Client: The target is a LOB domain-containing protein from Mesangiospermae: MGSGSPCASCKLLRRRCTKDCIFAPFFPADDPHKFAIVHKVFGASNVSKMLQELPAQQQGDAVSSLVYEVNDRMRDPVYG

The starting antibody Fv, numbered sequentially along each chain, is: VH: QVQLQQSGTELKKPGASVKISCKATGYTFALLYIEWIKQRPGHGLEWIGEITVLNGATNYNENFKGKATFTANTSSNTVYMQLSSLTSEDSAVYYCARRQFGSREYYWGQGTLVTVSA VL: DIVMTQSQKFMSTSVGDRVSVTCKASQNVGTRLAWYQEKPGQSPKTLIYSASTRASGVPDRFTGSASGTDFTLTITNVQSEDLAEYFCQQHFSSPYTFGGGTKLEIK

A model of the two together, with the target as the first chain:
């Protein structure tokens, strides 16, 4: 049972977005860049595994930390 | 508060290997960067390298490639550093230090003394 | 490799004084510079990160500043517990090198 409006992750990964999509609450379709940079830097499968191992109430903060890390690197790059 | 607990003192003979553990508590393990530092009297602090726990990526100081190997065990929230082919020059205190994603603040473990002697 | 130079290996001061520990990078490291304190018998503790941001629980008397590639850790109202070795480290380009350290003695 897929969604009629896939989240940014399912759209980028070209898969059906289900009600149980771990990314959907955090990566809405109207901000596709947010998922794209997290996926590019860390890999969607690694992020999914990490989120699946967290209690639901901690998942939002974890995503915020990932996004913050990527944005910090873009604002003040690290060479090495 | 976040705690790093390293394994205890190691006494080794030349040619052996040693595996030092660094257990992290108090924060989501998958969201940590762990780096390793060598301290010898008269040689200051040397950065050995780092591991990104989330994706397992490692980055080694060229001087330690072939000497040090990092691994992580997510079920035990522990990172390991293995030192191979030990010589007396490997005798040192070894620290792990960690930061979390989105922060540049590092927290240090208590250190692990490795002594290599015949 | 980026060389981090702490030209003063030893410094002496008195309780209540102001002291400045310096660190020079051999090239631009942006704000990716940290200061650590290593007290006798203890592991290093972060005092300053991002060149000027005080770490959690660090007293206001510790401040970090930068001018180009010159970085300074300033300790005001020095206390006896500030007896330690102070190190800088850059995280701009791998390998993430340390300064040679400055031992602060309290008279």
């Amino acid at each position: 049972m897929g969604s009629g409006s896939p989240c940014a992750s399912c759209k980028l990964l070209r898969r059906r977005c289900t009600k149980d999509c771990i990314f959907a609450p955090f990566f809405p379709a109207d901000d596709p860049h947010k998922f794209a940079i997290v996926h590019k830097v860390f890999g969607a499968s690694n992020v999914s595994k990490m989120l699946q191992e967290l209690p639901a109430q901690q998942q939002g903060d974890a995503v915020s930390s990932l996004v913050y890390e990527v944005n910090d690197r873009m604002r003040d790059p690290v060479y090495g | 508060q976040v705690q790093l607990q390293q394994s205890g003192t190691e006494l080794k003979k030349p040619g052996a290997s040693v595996k030092i553990s660094c257990k992290a508590t108090g924060y989501t393990f998958a969201l940590l960067y762990i780096e390793w530092i060598k301290q010898r009297p008269g040689h200051g602090l040397e950065w050995i390298g780092e591991i990104t726990v989330l994706n397992g990526a490692t980055n080694y100081n060229e001087n330690f490639k072939g000497k040090a190997t990092f691994t992580a065990n997510t079920s035990s929230n522990t990172v390991y550093m293995q030192l191979s082919s030990l010589t007396s020059e490997d005798s040192a205190v070894y620290y792990c230090a960690r930061r979390q994603f989105g922060s540049r603040e590092y927290y240090w473990g208590q250190g692990t003394l490795v002594t290599v002697s015949a | 490799d980026i060389v981090m130079t702490q030209s003063q290996k030893f410094m002496s001061t008195s309780v209540g004084d102001r002291v400045s520990v310096t660190c020079k990078a051999s090239q631009n490291v942006g704000t990716r510079l940290a200061w650590y304190q290593e007290k006798p018998g203890q592991s290093p503790k972060t005092l300053i990160y991002s060149a000027s941001t005080r770490a959690s629980g660090v007293p206001d008397r510790f401040t970090g500043s930068a001018s180009g590639t010159d970085f300074t850790l300033t300790i005001t109202n020095v206390q006896s517990e500030d007896l330690a070795e102070y190190f800088c480290q850059q995280h701009f380009s791998s390998p993430y090198t340390f300064g040679g350290g400055t031992k602060l003695e309290i008279k």

Consultant: Every structure and binding outcome here is predicted by computation rather than measured.

Client: What does heavy p.Leu31Glu/p.Asn55Asp do?

Consultant: Heavy Leu31 rests against target Met50, Ala62 and Leu66, while heavy Asn55 grazes target Val41, Phe42 and Asn46. Predicted binding is greatly reduced. No reliable pose emerges, plausibly because this largely hydrophobic patch tolerates acids poorly.

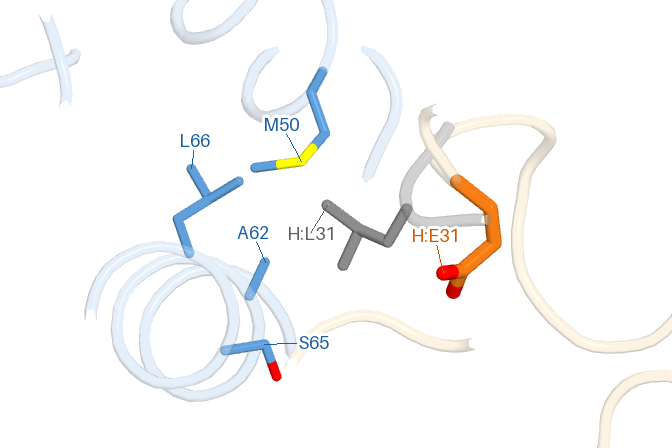
Heavy p.Leu31Glu, old side chain gray and new orange, with target Met50, Ala62 and Leu66 in blue. In every panel, a dashed line is a polar contact in that particular model; the text counts only contacts that most of the models share.

Client: And light p.Phe92Tyr/p.Ser93Arg?

Consultant: Light Phe92 lies against target Tyr79; light Ser93 has no steady partner. Predicted binding is improved, and this becomes the parent sequence. The pose shifts: light Tyr92 contacts target Arg75, adding a backbone hydrogen bond, and light Arg93 brushes that region. Heavy Glu50 and Asn59 gain hydrogen bonds to target Tyr79, as does heavy Thr52 to target Arg73. These gains probably outweigh the lost salt bridges to target Asp76.

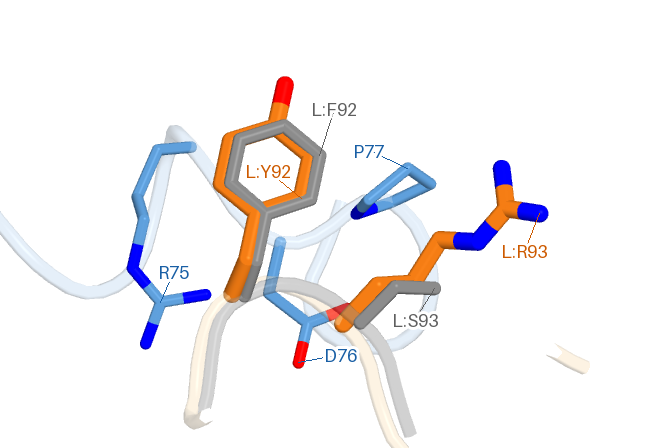
Light p.Phe92Tyr/p.Ser93Arg near target Arg75, Asp76 and Pro77, with the old binder laid onto the new pose.

Client: What about light p.Arg32Gln/p.Ser94Tyr?

Consultant: Light Arg32 forms a salt bridge with target Asp72 and leans on target Arg75 despite their like charges; light Ser94 skims target Asp76 and Val78. Predicted affinity is lower. Neither replacement engages firmly, and the hydrogen bonds from heavy Thr52 and Asn59 disappear, which may contribute.

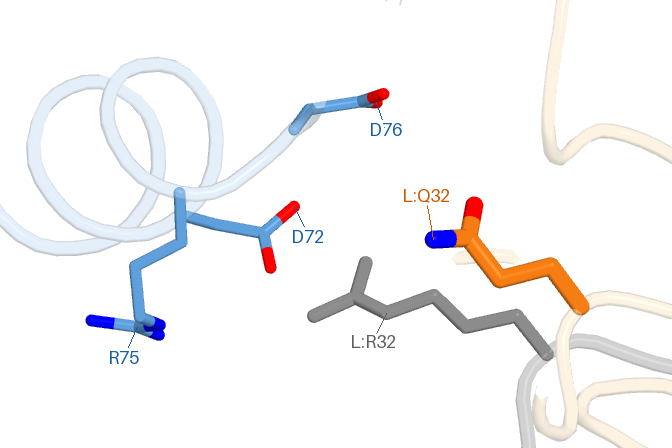
Light p.Arg32Gln with target Asp72, Arg75 and Asp76.

Client: How does light p.Arg32Asn/p.Tyr92Arg fare?

Consultant: Both parent residues contact target Arg75, and light Arg32 also pairs with target Asp72. This variant is expected to be a weaker binder. In a shifted pose, light Asn32 hydrogen-bonds to target Asp76 and light Arg92 forms a salt bridge with it. That apparently cannot replace their packing against target Arg75 and the lost bonds from heavy Glu50 and Thr52.

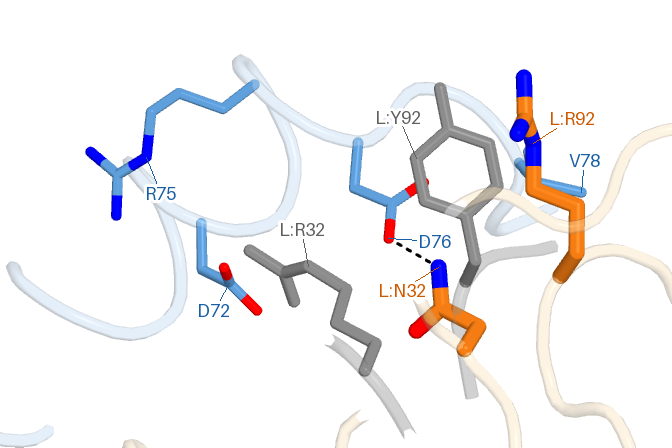
Light p.Arg32Asn/p.Tyr92Arg with target Asp72, Arg75, Asp76 and Val78.

Client: And heavy p.Leu31Phe/p.Leu54Ser?

Consultant: Heavy Leu31 touches target Met50 and Ala62; heavy Leu54 covers target Phe42, Asn46 and Met50. Predicted affinity is far lower, with no dependable pose. The ring may crowd the helices, or serine may leave hydrophobic surface uncovered.

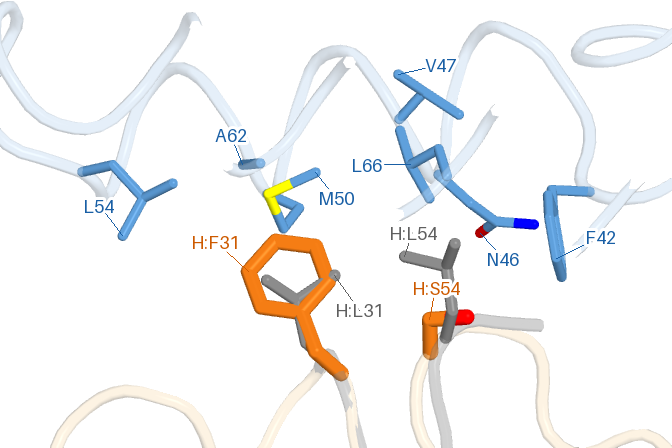
Heavy p.Leu31Phe/p.Leu54Ser laid onto the parent pose, near target Phe42, Asn46, Met50 and Ala62.

Client: What happens with heavy p.Gly102Ala/light p.Tyr96Val?

Consultant: Heavy Gly102 makes a backbone hydrogen bond to target Glu69, and light Tyr96 hydrogen-bonds to target Asp76. Predicted binding is sharply reduced, and the binder's placement is uncertain. Valine lacks the hydroxyl, and alanine may strain the loop; either could be responsible.

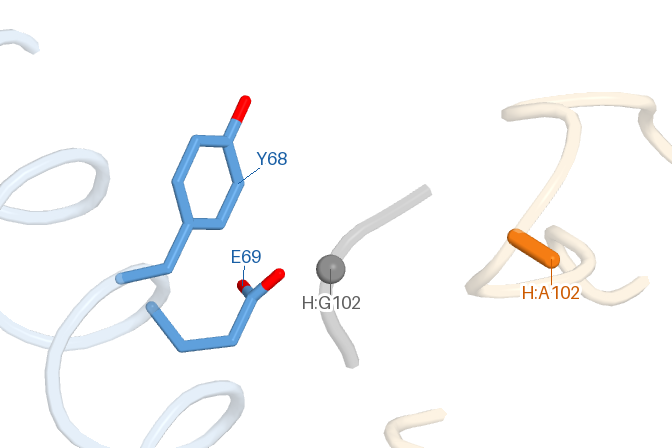
Heavy p.Gly102Ala laid onto the parent pose, beside target Tyr68 and Glu69.

Client: What about light p.Arg32Asp/p.Tyr92Glu?

Consultant: The parent residues again supply packing against target Arg75 and the bridge to target Asp72. Predicted binding is reduced. Neither acid finds a lasting partner, perhaps because target Asp72 and Asp76 repel them.

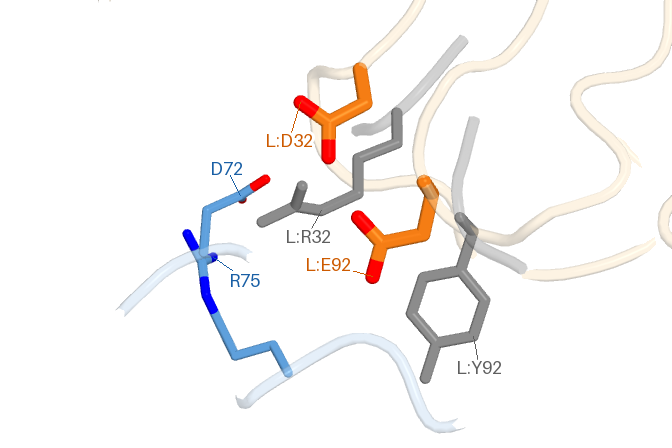
Light p.Arg32Asp/p.Tyr92Glu with target Asp72 and Arg75.

Client: And heavy p.Arg99Thr/p.Phe101Leu?

Consultant: Heavy Arg99 forms a salt bridge with target Glu69; heavy Phe101 nestles among target Phe42, Ser65, Leu66 and Glu69. A much weaker binder is expected. Heavy Thr99 loses contact, and heavy Leu101 keeps only target Glu69. Losing that bridge may matter, although heavy Arg104 forms a substitute and the changes are not separated.

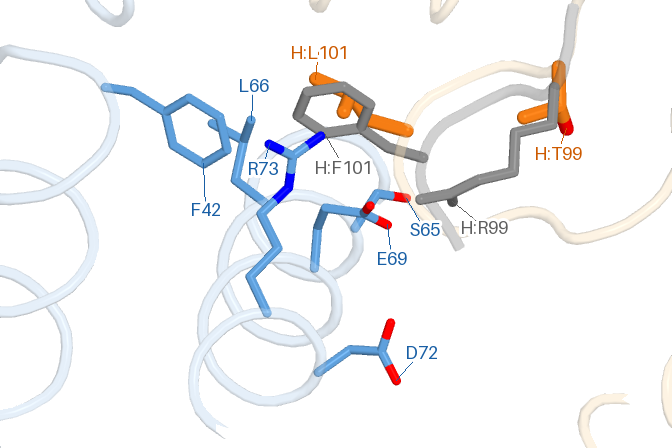
Heavy p.Arg99Thr/p.Phe101Leu with target Phe42, Ser65, Leu66 and Glu69.

Client: How about heavy p.Ala30Glu/light p.His91Tyr?

Consultant: Heavy Ala30 touches target Met50, and light His91 makes a backbone hydrogen bond to target Arg75. Predicted affinity is much lower. Without a trustworthy pose, charge beside the methionine and crowding by tyrosine remain guesses.

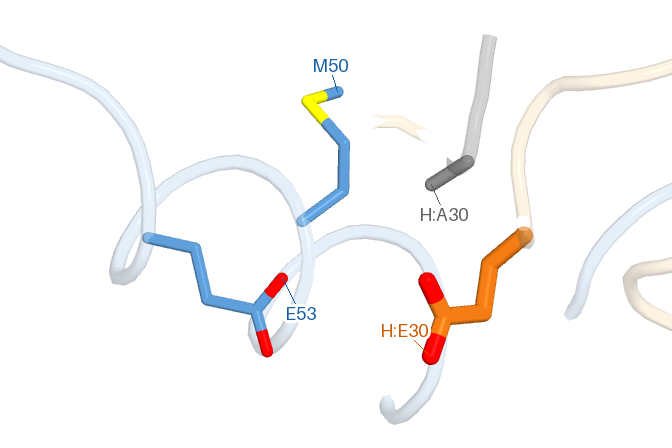
Heavy p.Ala30Glu with target Met50 and Glu53.

Client: What does heavy p.Tyr33Asp/p.Phe101Leu do?

Consultant: Heavy Tyr33 lies against target Glu69 and hydrogen-bonds to it; heavy Phe101 contacts target Phe42, Ser65, Leu66 and Glu69. Predicted affinity is higher, so both changes join the parent sequence. Heavy Asp33 forms a salt bridge with target Arg73, heavy Leu101 retains all but target Ser65, and heavy Leu54 reaches target Leu66. The charge pair probably helps. Since leucine is tolerated here, heavy p.Arg99Thr looks the likelier cause of the earlier loss.

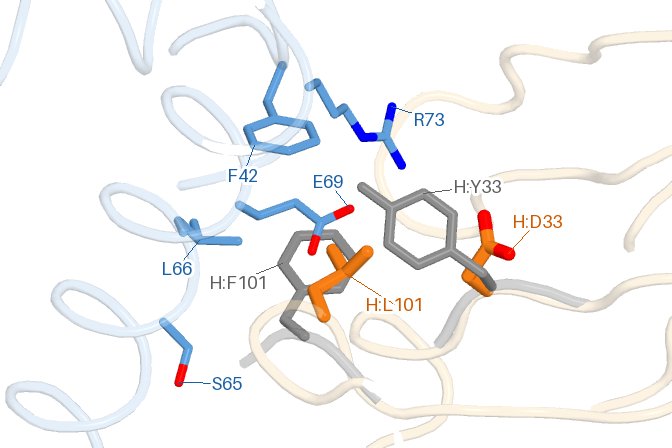
Heavy p.Tyr33Asp/p.Phe101Leu with target Phe42, Leu66, Glu69 and Arg73.

Client: And heavy p.Ala30Leu/light p.Arg32Ile?

Consultant: Heavy Ala30 meets target Met50; light Arg32 engages target Asp72 and Arg75. Predicted binding is essentially unchanged, and the parent sequence stays. Heavy Leu30 adds contact with target Lys49 and Glu53, while light Ile32 still rests on target Arg75. The lost salt bridge may be dispensable, or offset by added packing and less repulsion.

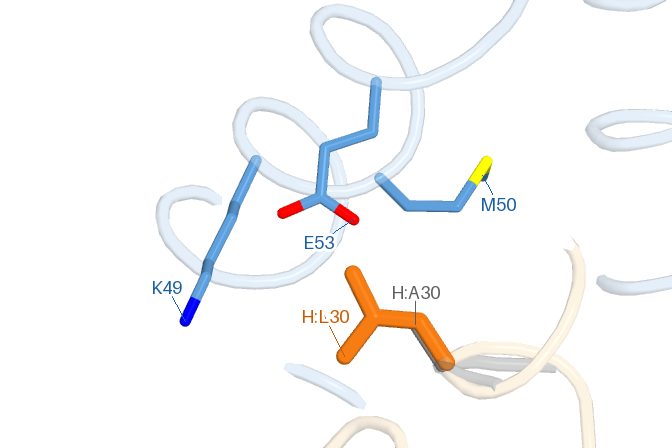
Heavy p.Ala30Leu with target Lys49, Met50 and Glu53.

Client: What about heavy p.Asn59Tyr/p.Arg104His?

Consultant: Heavy Asn59 sits against target Val78 and Tyr79; heavy Arg104 pairs with target Asp72. This variant is expected to be a stronger binder and becomes the parent sequence. Heavy Tyr59 keeps the same neighbours, and heavy His104 settles against target Tyr68. Light Arg93 now presses on target Asp76, and light Tyr96 hydrogen-bonds to target Tyr79. Rings may suit these tyrosine-bearing surfaces, though neither change can take sole credit.

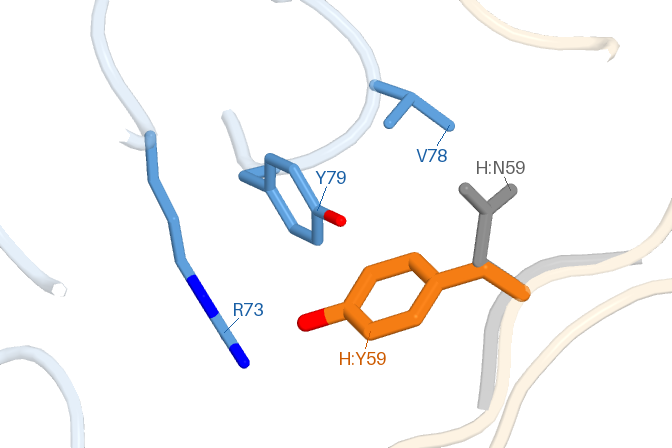
Heavy p.Asn59Tyr with target Arg73, Val78 and Tyr79.

Client: How does heavy p.Thr52Gln/light p.His91Tyr fare?

Consultant: Heavy Thr52 hydrogen-bonds to target Arg73; light His91 has its backbone bond to target Arg75. Predicted binding is greatly reduced, with no convincing pose. Both variants carrying light Tyr91 behave this way, suggesting crowding, but neither isolates it.

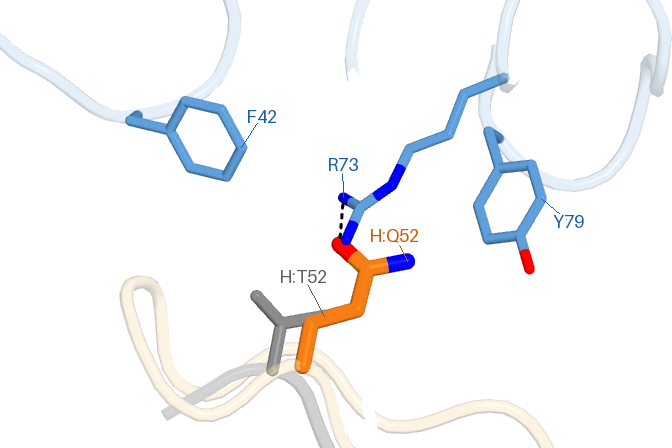
Heavy p.Thr52Gln with target Phe42, Arg73 and Tyr79.

Client: And heavy p.Tyr59Leu/light p.Tyr96Arg?

Consultant: Heavy Tyr59 covers target Val78 and Tyr79; light Tyr96 hydrogen-bonds to target Arg75, Asp76 and Tyr79. Predicted affinity is far lower. Heavy Leu59 keeps its partners, but light Arg96 merely grazes target Tyr79, and light Tyr92 loses its backbone bond. The broken polar network seems the likelier cause.

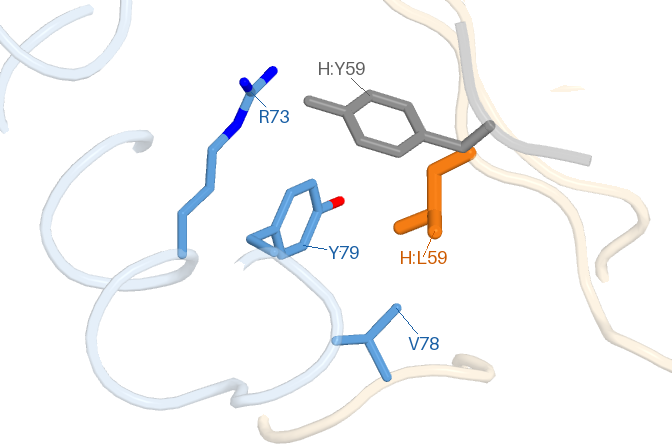
Heavy p.Tyr59Leu with target Arg73, Val78 and Tyr79.

Client: What happens with heavy p.Ala30Ser/p.Leu31Pro?

Consultant: Both parent residues touch target Met50. The variant is expected to be a far weaker binder. No pose is well defined; proline may distort the loop while removing hydrophobic cover.

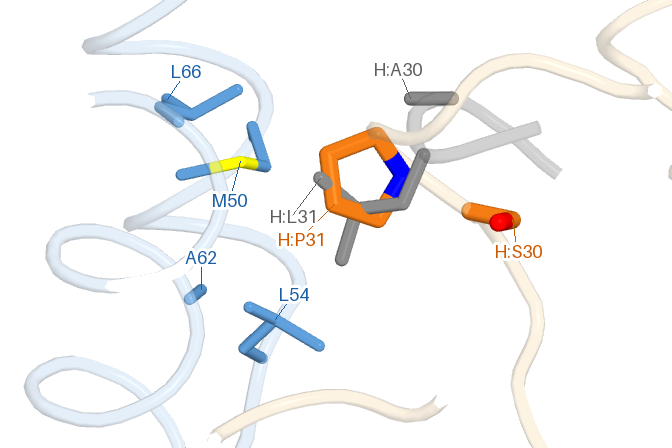
Heavy p.Ala30Ser/p.Leu31Pro with target Met50, Leu54, Ala62 and Leu66.

Client: How about heavy p.His104Arg/light p.Tyr96Phe?

Consultant: Heavy His104 rests on target Tyr68; light Tyr96 bonds to target Arg75, Asp76 and Tyr79. Predicted binding is reduced. Heavy Arg104 regains its bridge to target Asp72, but light Phe96 makes only glancing contact and light Arg93 loses its packing. The missing hydroxyl plausibly matters, though the reversion may contribute.

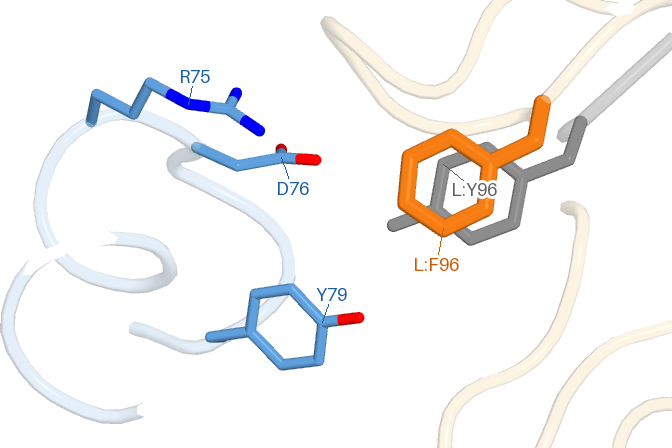
Light p.Tyr96Phe with target Arg75, Asp76 and Tyr79.

Client: And heavy p.Glu50Asp/p.Gly102Ser?

Consultant: Heavy Glu50 hydrogen-bonds to target Tyr79, and heavy Gly102 has its backbone bond to target Glu69. Predicted affinity is much lower, leaving no credible pose. Aspartate may fall short, or the loop may need glycine, consistent with the alanine variant.

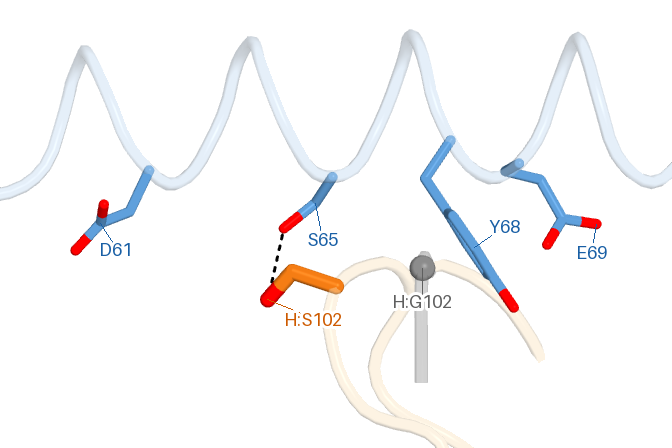
Heavy p.Gly102Ser with target Ser65, Tyr68 and Glu69.

Client: What does heavy p.Leu101Ala/light p.Arg93Lys do?

Consultant: Heavy Leu101 contacts target Phe42, Leu66 and Glu69. Light Arg93 hydrogen-bonds to the backbone of target Arg75 and lies along target Asp76 and Pro77. Predicted binding is sharply reduced. Heavy Ala101 reaches only target Ser65 and Glu69, and light Lys93 just brushes target Asp76. Lost hydrophobic packing and the missing arginine bond could both contribute.

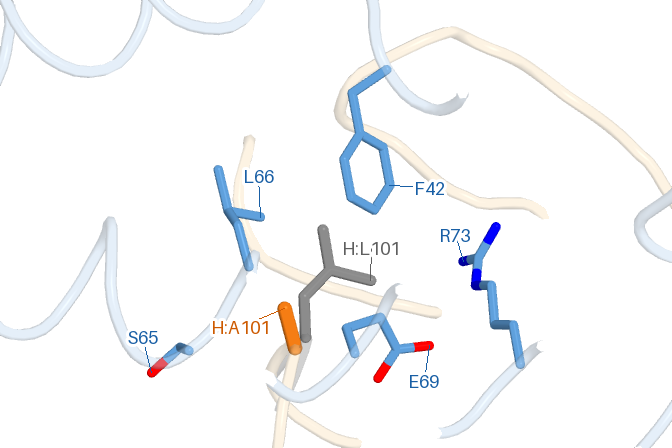
Heavy p.Leu101Ala with target Phe42, Ser65, Leu66 and Glu69.

Client: Which design is best overall?

Consultant: The one carrying heavy p.Tyr33Asp/p.Asn59Tyr/p.Phe101Leu/p.Arg104His and light p.Phe92Tyr/p.Ser93Arg, with far higher predicted affinity than the start: VH: QVQLQQSGTELKKPGASVKISCKATGYTFALLDIEWIKQRPGHGLEWIGEITVLNGATYYNENFKGKATFTANTSSNTVYMQLSSLTSEDSAVYYCARRQLGSHEYYWGQGTLVTVSA VL: DIVMTQSQKFMSTSVGDRVSVTCKASQNVGTRLAWYQEKPGQSPKTLIYSASTRASGVPDRFTGSASGTDFTLTITNVQSEDLAEYFCQQHYRSPYTFGGGTKLEIK

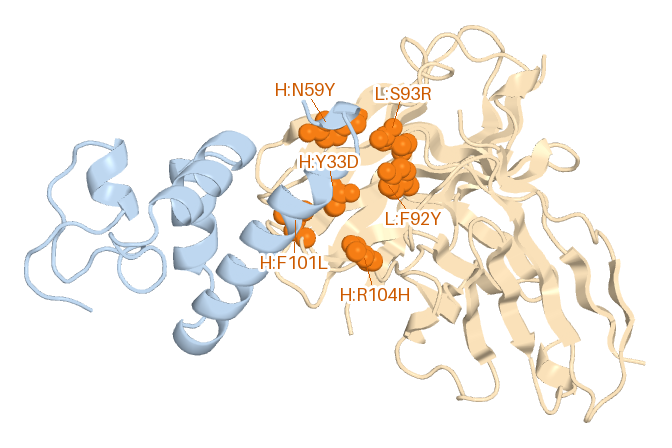
The final complex, target pale blue and binder pale orange, with side chains that differ from the start as orange spheres.

Client: What does this target want from a binder?

Consultant: The changes come in pairs, so individual preferences are inferences. Over target Phe42, Met50 and Leu66, the predictions favor hydrophobic side chains, with leucines at heavy 31, 54 and 101. Alongside, they favor complementary charges, heavy Asp33 for target Arg73 and heavy Arg99 for target Glu69, with glycine at heavy 102. Rings at heavy 59 and 104 suit target Tyr79 and Tyr68 respectively. From target Arg75 to Tyr79, they favor hydrogen bonds from heavy Glu50 and light His91, Tyr92, Arg93 and Tyr96, plus a side chain at light 32 that can rest against target Arg75.

They disfavor acids facing the hydrophobic patch or at light 32 and 92, very small residues at heavy 54 or 101, tyrosine at light 91, and replacing heavy Leu31, heavy Gly102 or light Tyr96.